# Reading a binder interface on a DUF386 domain-containing protein

The target is a DUF386 domain-containing protein from Fibrobacter sp.: MILDSLDAMDRYTGIHPGFLAAFEYLRSIDADAFSSGKREIIGDRLFAIASITAGVGVSAVRLEAHRKYIDIQYAVSGIDNIGWRPLSRCMGRDGDYDAQRDVMFFTDVPETWFGLAPGSCAIFFPEDAHGPLGINGNLHKIVLKVSVKW
The binder is a minibinder of 93 residues, which starts as: MDTVEIDEAFDNGLQGSVMALFDAYPDGSDEPVELQMEYNPYLGIVFLNPVSNPDLEEVFDVDIEIDMDDIEEDMEDAIREVMEEDGFEELVQ

A model of the two together, with the target as the first chain:
């Protein structure tokens, strides 16, 4: 996974052809004009999910992983608490891979927890199991989905 | 709530929750209030909020008469549509 400030994200644009557009979108966000919705940026290859979303509490967080999309997660307002574990060390499946939602859940405990504050981005590749919303409050969240196959 | 229109429903991409965005009309108003409902069928969490809420501390100084039974039914239908398109089994009980 990658965790860095949004200002530093240009160092990672060489990893994926969609990342430049993704980071430019995040830099355009006006926190004072935030509203929930799903927004296509480049068709189904790059889209944003903006929401005012509820924390589930640390004990209810499930690790999730995706196969079709890379996640770029960004907190517009509030601080997220995100669990992380490499997929190669996930041993407990929680159901089957859902191809329609592009998600697999795991019963494994996160190896690491980290805060995601406004101004920082977290990038989760398919090899990154992650558990967002380990908080007891609400936050304004952006999830960018970047297609693995560009 | 006299009239509810589901404007959009989508996968929230976080912890398995689904979002529905809708307009609600308070009694005697022809001006809607835009609302969101986040539903997590795995955890039984329901979270209702205005679509735009820049201040997370103070949210709900809106005089809305909402029948939660009607909202839950419309939300269940919207969630099923998203889940069926995504190949999910019925999760709302």
């Amino acid at each position: 996974m990658i965790l860095d400030s949004l200002d530093a994200m240009d160092r990672y644009t060489g990893i994926h052809p969609g990342f430049l557009a993704a980071f430019e979108y995040l830099r355009s966000i006006d926190a004072d004009a935030f509203s929930s919705g799903k927004r296509e940026i480049i068709g189904d290859r790059l889209f944003a999910i903006a929401s005012i979303t509820a924390g589930v509490g640390v004990s209810a967080v499930r690790l999730e992983a995706h196969r079709k999309y890379i996640d770029i997660q960004y907190a517009v307002s509030g601080i997220d608490n995100i669990g992380w574990r490499p997929l190669s060390r996930c041993m407990g499946r929680d159901g089957d891979y859902d191809a329609q939602r592009d998600v697999m859940f795991f019963t494994d405990v996160p190896e690491t927890w980290f805060g995601l504050a406004p101004g920082s981005c977290a990038i989760f590749f398919p090899e990154d199991a992650h558990g967002p919303l380990g908080i007891n409050g609400n936050l304004h969240k952006i999830v960018l989905k970047v297609s693995v196959k560009w | 709530m006299d009239t509810v229109e589901i404007d959009e429903a989508f996968d929230n991409g976080l912890q398995g929750s689904v979002m529905a965005l809708f307009d609600a009309y308070p009694d005697g108003s022809d001006e809607p209030v835009e609302l969101q409902m986040e539903y997590n069928p795995y955890l039984g969490i329901v979270f209702l909020n205005p679509v735009s809420n820049p201040d997370l501390e103070e949210v709900f100084d809106v005089d809305i008469e909402i029948d939660m039974d009607d909202i839950e039914e419309d939300m269940e239908d919207a969630i099923r549509e998203v889940m069926e398109e995504d190949g999910f089994e019925e999760l709302v009980q």

The binder sits on a face of the target built largely from strands. Gly37, Lys38 and the run from Ile49 to Ala54 lie there, along with Asn138, Lys141 and Val143. Loops add Val56, Val61, Arg62, Pro132 and Leu133, and Arg101 lies in another loop. The surface is therefore mixed: greasy patches, small polar residues and several positive charges. Both the structures and the effects of mutations described here are computed from modelled interfaces; none has been measured in an experiment.

Each variant below changes the incumbent, the best design so far, which at first is the starting binder.

1. Asn12 sits in a binder loop, where it hydrogen-bonds to the target's Ser51 and Thr53. What happens if N12R replaces this short, neutral side chain with a long, positive one? Predicted affinity is far lower, and the incumbent stays. The model gives no reliable placement for the variant, so Arg12's contacts cannot be read. A plausible reason is that a long charged group sits poorly beside these small, neutral residues.

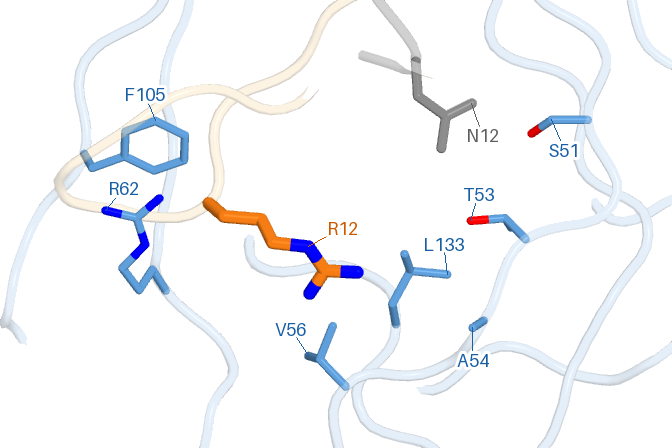
N12R laid onto the earlier design's pose, with the old side chain in gray, the new one in orange and target residues Ser51, Thr53, Ala54, Val56, Arg62, Phe105 and Leu133 in blue. Here and below, any dashes link polar atoms that lie close in one sampled model; some don't hold up in repeat predictions, and the text doesn't count them.

2. On the binder's first strand, Phe10 lies against the target's Gly37, Lys38 and Ile49. Can the smaller side chain of F10V do the same work? The predicted effect is negative, so the incumbent is kept. Val10 touches only Lys38, and nearby the binder's Glu8 and Asn12 lose their hydrogen bonds to the target. Valine probably has too little nonpolar bulk to cover this patch.

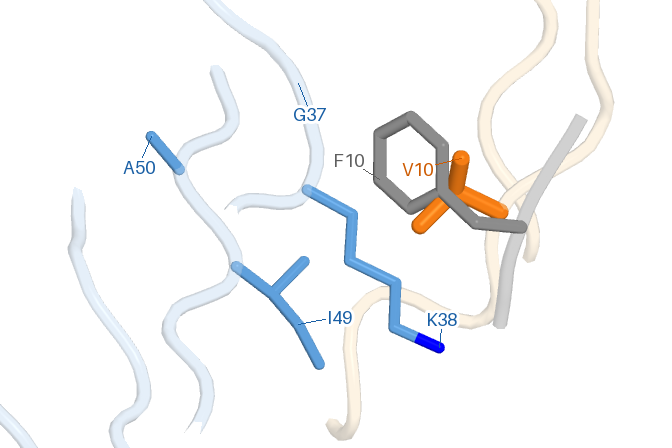
F10V, shown with target residues Gly37, Lys38, Ile49 and Ala50.

3. Back at Asn12, still bonded to the target's Ser51 and Thr53, would lysine be tolerated? N12K also brings length and positive charge, but with a different end group from arginine's. The variant is expected to be a much weaker binder and is not carried forward. Again there is no dependable model of the complex from which to read contacts. The likely problem is the one suggested for arginine: a long, charged chain in a neutral setting.

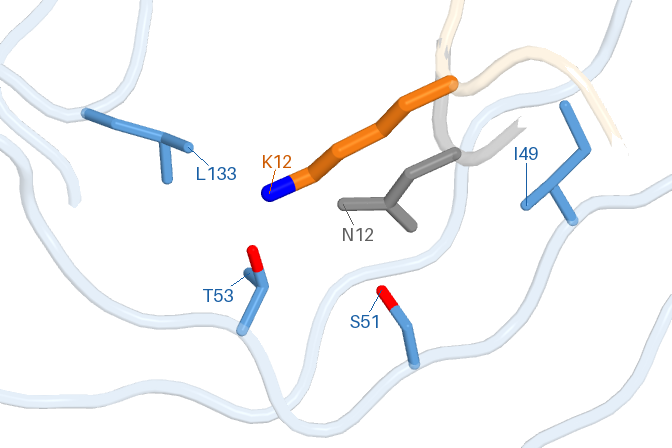
N12K laid onto the earlier design's pose, with target residues Ile49, Ser51, Thr53 and Leu133.

4. Glu38, on the binder's third strand, packs on the target's Thr53, hydrogen-bonds to it, and also bonds to the backbone of Ala54. What if E38K reverses its charge? This mutation is predicted to impair binding severely, leaving the incumbent in place. No trustworthy pose emerges, so the fate of those bonds is unknown. Losing the negative charge is a reasonable suspect.

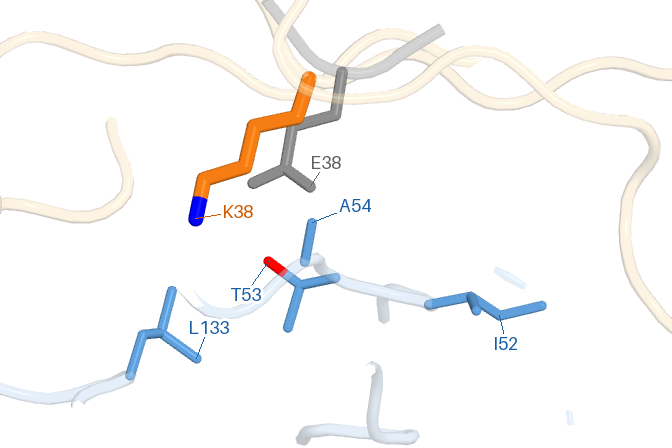
E38K laid onto the earlier design's pose, with target residues Ile52, Thr53, Ala54 and Leu133.

5. Pro54 lies in a binder loop and makes only marginal contact with the target's Asp32. Does P54K, which adds a long positive side chain, find something to hold? Predicted affinity is essentially unchanged, and the incumbent remains. Lys54 makes no lasting contact with the target. With so little touching before or after, a neutral result is unsurprising.

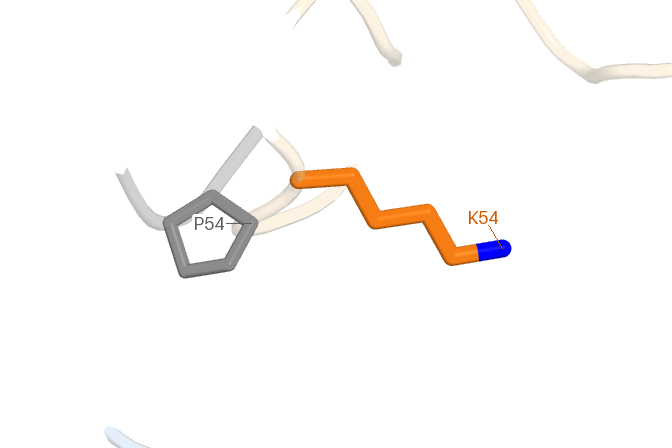
P54K, with the old binder laid onto the new pose; no target residue is close enough to be drawn.

6. Asn12 can also be made smaller while staying polar. Does N12T, which puts its hydrogen bonds to the target's Ser51 and Thr53 at risk, cost affinity? The variant is expected to enhance affinity and becomes the incumbent. Thr12 gives up both bonds and only grazes Ile49, Ser51 and Val143. Elsewhere, the binder's Phe10 gains contact with Ser36, while Pro54 now packs on Ile52 and its backbone bonds to Asn138. Perhaps a compact, uncharged residue simply suits this spot, though the contacts do not settle why it beats asparagine.

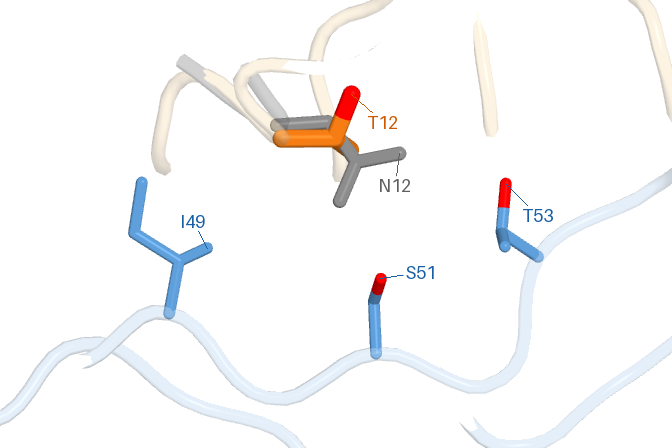
N12T, shown with target residues Ile49, Ser51 and Thr53.

7. In another binder loop, Leu43 packs on the target's Val56 and Ala60. Is methionine, also nonpolar but more flexible, an equal substitute in L43M? It is predicted to be a weaker binder, so the N12T design stays the incumbent. Met43 keeps Val56 but loses Ala60. The binder's Gln36 gains a bond to Ser36, while Pro54 loses its backbone bond to Asn138. Reduced nonpolar contact may explain part of the decline.

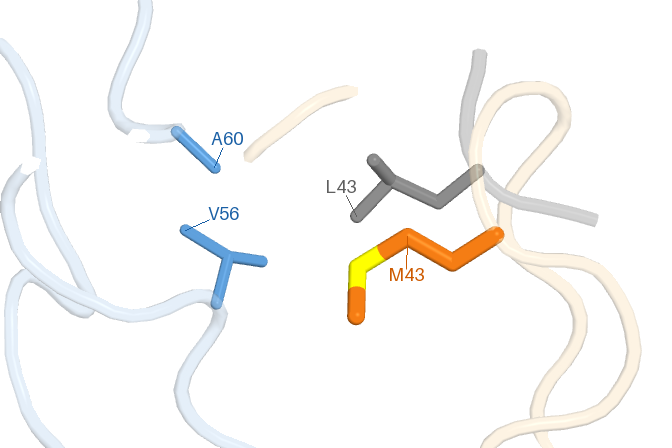
L43M, shown with target residues Val56 and Ala60.

8. Gln15 is a busy loop residue. It packs on the target's Val56, Val61 and Leu133, its side chain bonds to the backbones of Arg62 and Pro132, and its own backbone bonds to Glu64. Could the aromatic ring of Q15Y add to all this? Binding is predicted to be greatly impaired, and the incumbent holds. Tyr15 retains the hydrogen bonds and touches Arg62 and Pro132, but it loses Val61, and the neighbouring Leu14 loses Lys141. These contacts alone do not account for so large a drop; the ring's extra bulk may be at fault.

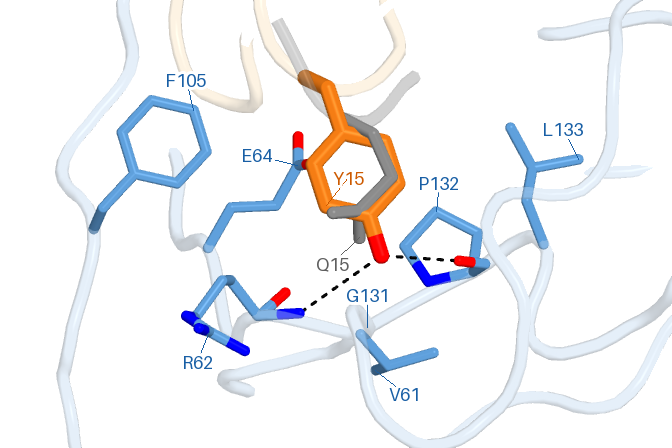
Q15Y, shown with target residues Val61, Arg62, Glu64, Phe105, Gly131, Pro132 and Leu133.

9. Leu14, next door in the same loop, packs on the target's Thr53, Pro132, Leu133, Lys141 and Val143. Would L14Y improve on it by adding a ring and a hydroxyl? The predicted effect is negative, and the mutation is dropped. Tyr14 gains a hydrogen bond to Ser51 but no longer touches Pro132 or Val143, and the binder's Gln15 loses its packing on Val56, Val61 and Leu133. The larger, more polar side chain appears to fit this nonpolar contact less well.

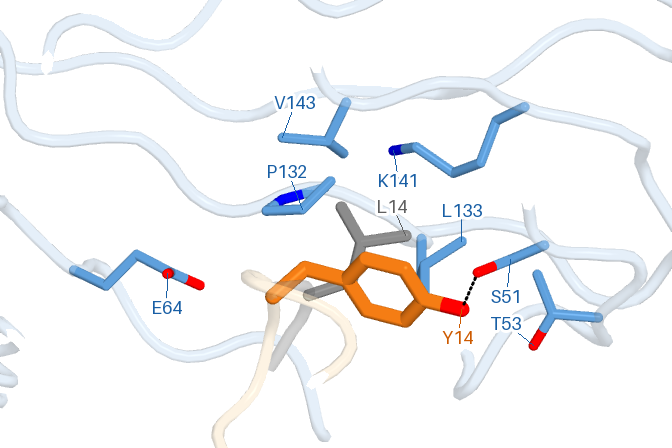
L14Y, shown with target residues Ser51, Thr53, Glu64, Pro132, Leu133, Lys141 and Val143.

10. In the current incumbent, Pro54 does more than it did at the start: it packs on the target's Ile52, and its backbone bonds to Asn138. Would P54L, with a greasy and flexible side chain, strengthen that hold? It is expected to reduce affinity, so proline stays. Leu54 keeps no steady contact with the target, although the binder's Gln36 picks up contacts with Ser36 and Ile52. The loss of proline's contacts is the likely cause.

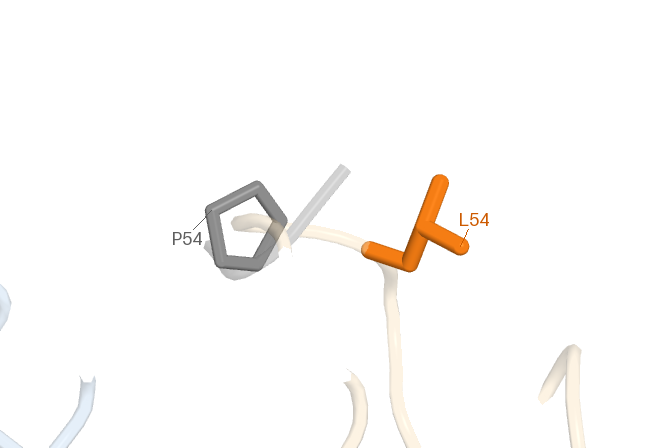
P54L, with the old binder laid onto the new pose; no target residue is close enough to be drawn.

11. Glu8, on the binder's first strand, packs on the target's Gly37 and bonds to the backbone of Lys38. What does reversing its charge with E8R do? Predicted affinity is lower, and the incumbent is unchanged. Arg8 bonds instead to the backbone of Ser36, and the binder's Phe10 shifts its packing from Lys38 towards Ser51. Placing a positive charge near the target's Lys38 is probably unfavourable.

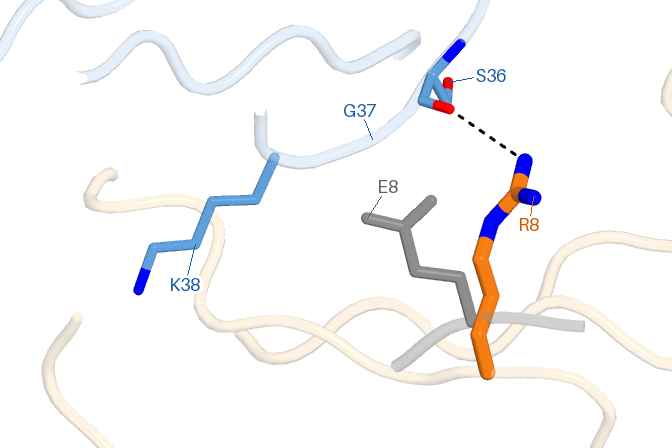
E8R, shown with target residues Ser36, Gly37 and Lys38.

12. Phe47, on the binder's fourth strand, packs on the target's Ala54. Must this residue be aromatic, or will F47M serve? The predicted change is negligible, so the incumbent is retained. Met47 reaches Ile52, Thr53, Ala54 and Asn138, but the binder's Pro54 loses its contacts with Ile52 and Asn138. Those gains and losses may roughly cancel, with either nonpolar side chain acceptable here.

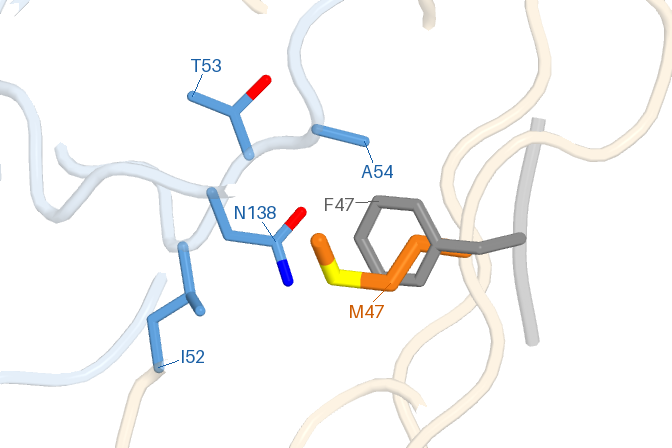
F47M, shown with target residues Ile52, Thr53, Ala54 and Asn138.

13. Leu14 still packs on the target's Thr53, Pro132, Leu133, Lys141 and Val143. Can the still larger aromatic of L14W exploit that surface? This variant is predicted to bind far more weakly, and leucine is kept. Trp14 gains Ile49, Ser51 and a hydrogen bond to Thr53, yet it loses Pro132, and the binder's whole pose shifts. The side chain is probably too bulky for the original arrangement.

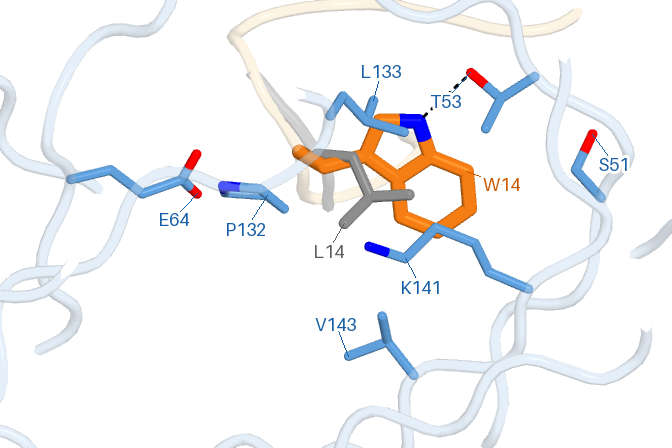
L14W, shown with target residues Ser51, Thr53, Glu64, Pro132, Leu133, Lys141 and Val143.

14. Pro26 lies in a binder loop and has no steady contact with the target. Can P26R, a change from a rigid nonpolar residue to a long positive one, matter from there? The predicted effect is strongly positive, and the variant carrying N12T/P26R becomes the incumbent. Arg26 makes no steady contact with the target either. The contacts therefore offer no explanation for the gain.

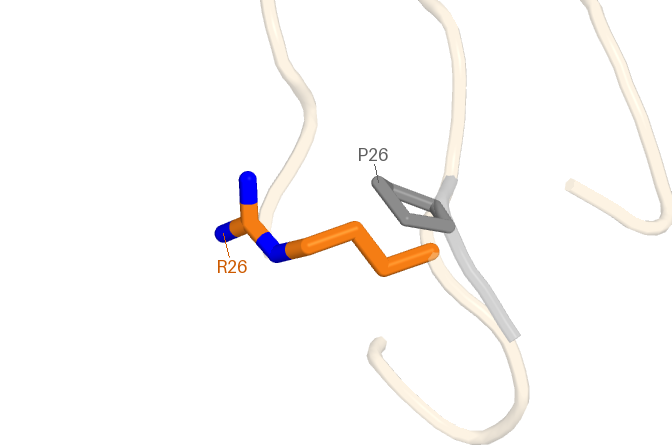
P26R, with no target residue close enough to be drawn.

15. With Arg26 in place, does L14Y fare differently? Leu14 has the same target partners as before: Thr53, Pro132, Leu133, Lys141 and Val143. Predicted affinity falls sharply, and the incumbent keeps its leucine. Tyr14 hydrogen-bonds to Thr53 and packs on Ser51, but again loses Pro132 and Val143. The binder's Glu38 also gives up its packing on Thr53 and its bond to the backbone of Ala54. As before, a larger, more polar side chain seems a poor match here.

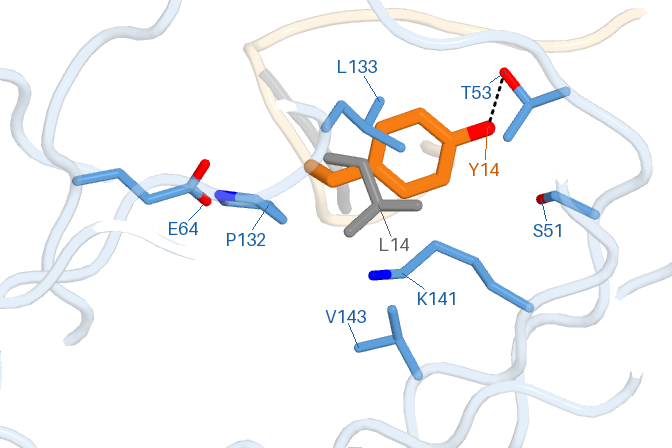
L14Y in the later design, shown with target residues Ser51, Thr53, Glu64, Pro132, Leu133, Lys141 and Val143.

16. Glu38 packs on and bonds to the target's Thr53, and bonds to the backbone of Ala54. If E38Q preserves the shape but removes the charge, is that enough? The mutation is expected to weaken binding greatly, so glutamate stays. Gln38 makes all the same contacts, while the binder's Met68 and Asp69 lose theirs with Gln100. The missing negative charge is a plausible cause, as it is for lysine at this position, but the contacts do not prove it.

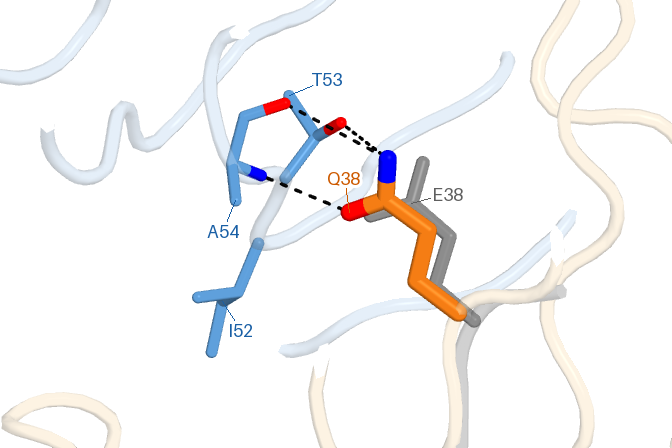
E38Q, shown with target residues Ile52, Thr53 and Ala54.

The best design overall carries N12T/P26R, and its predicted affinity is far higher than that of the starting binder: MDTVEIDEAFDTGLQGSVMALFDAYRDGSDEPVELQMEYNPYLGIVFLNPVSNPDLEEVFDVDIEIDMDDIEEDMEDAIREVMEEDGFEELVQ

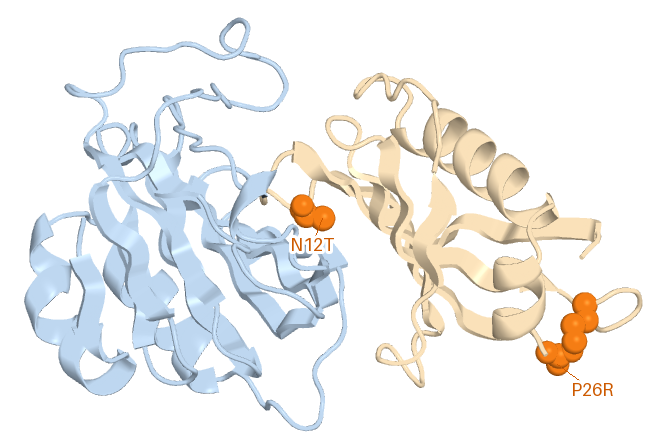
The whole final complex, with the target in pale blue, the binder in pale orange and the side chains that differ from the start as orange spheres.

What does this target want from a binder? The predictions favor a compact, nonpolar leucine at position 14, against Pro132, Leu133 and Val143; both larger aromatics lose Pro132 and do worse. They favor phenylalanine over valine at position 10, and leucine over methionine at 43, while position 47 accepts either phenylalanine or methionine. Glutamate is preferred at 38, where even glutamine falls far short, and at 8, where arginine is worse. Glutamine at 15 combines packing with hydrogen bonds in a way that tyrosine does not improve.

At position 12 the predictions favor a small, uncharged residue, threonine above asparagine, and speak against lysine and arginine. Proline at 54 is worth keeping once it touches Ile52 and Asn138; before that, lysine there made no real difference. Arginine at 26 is strongly favored, but for reasons the contacts do not reveal, so it is weak ground for a general rule. The binder's Asp11 forms a salt bridge with the target's Arg101, and the backbones of Gly16 and Ser17 bond to that same arginine. None of these three was varied, so their importance remains untested. Overall, the things to avoid are oversized side chains at 14 and 15, positive charge at 8, 12 and 38, and lost nonpolar bulk at 10.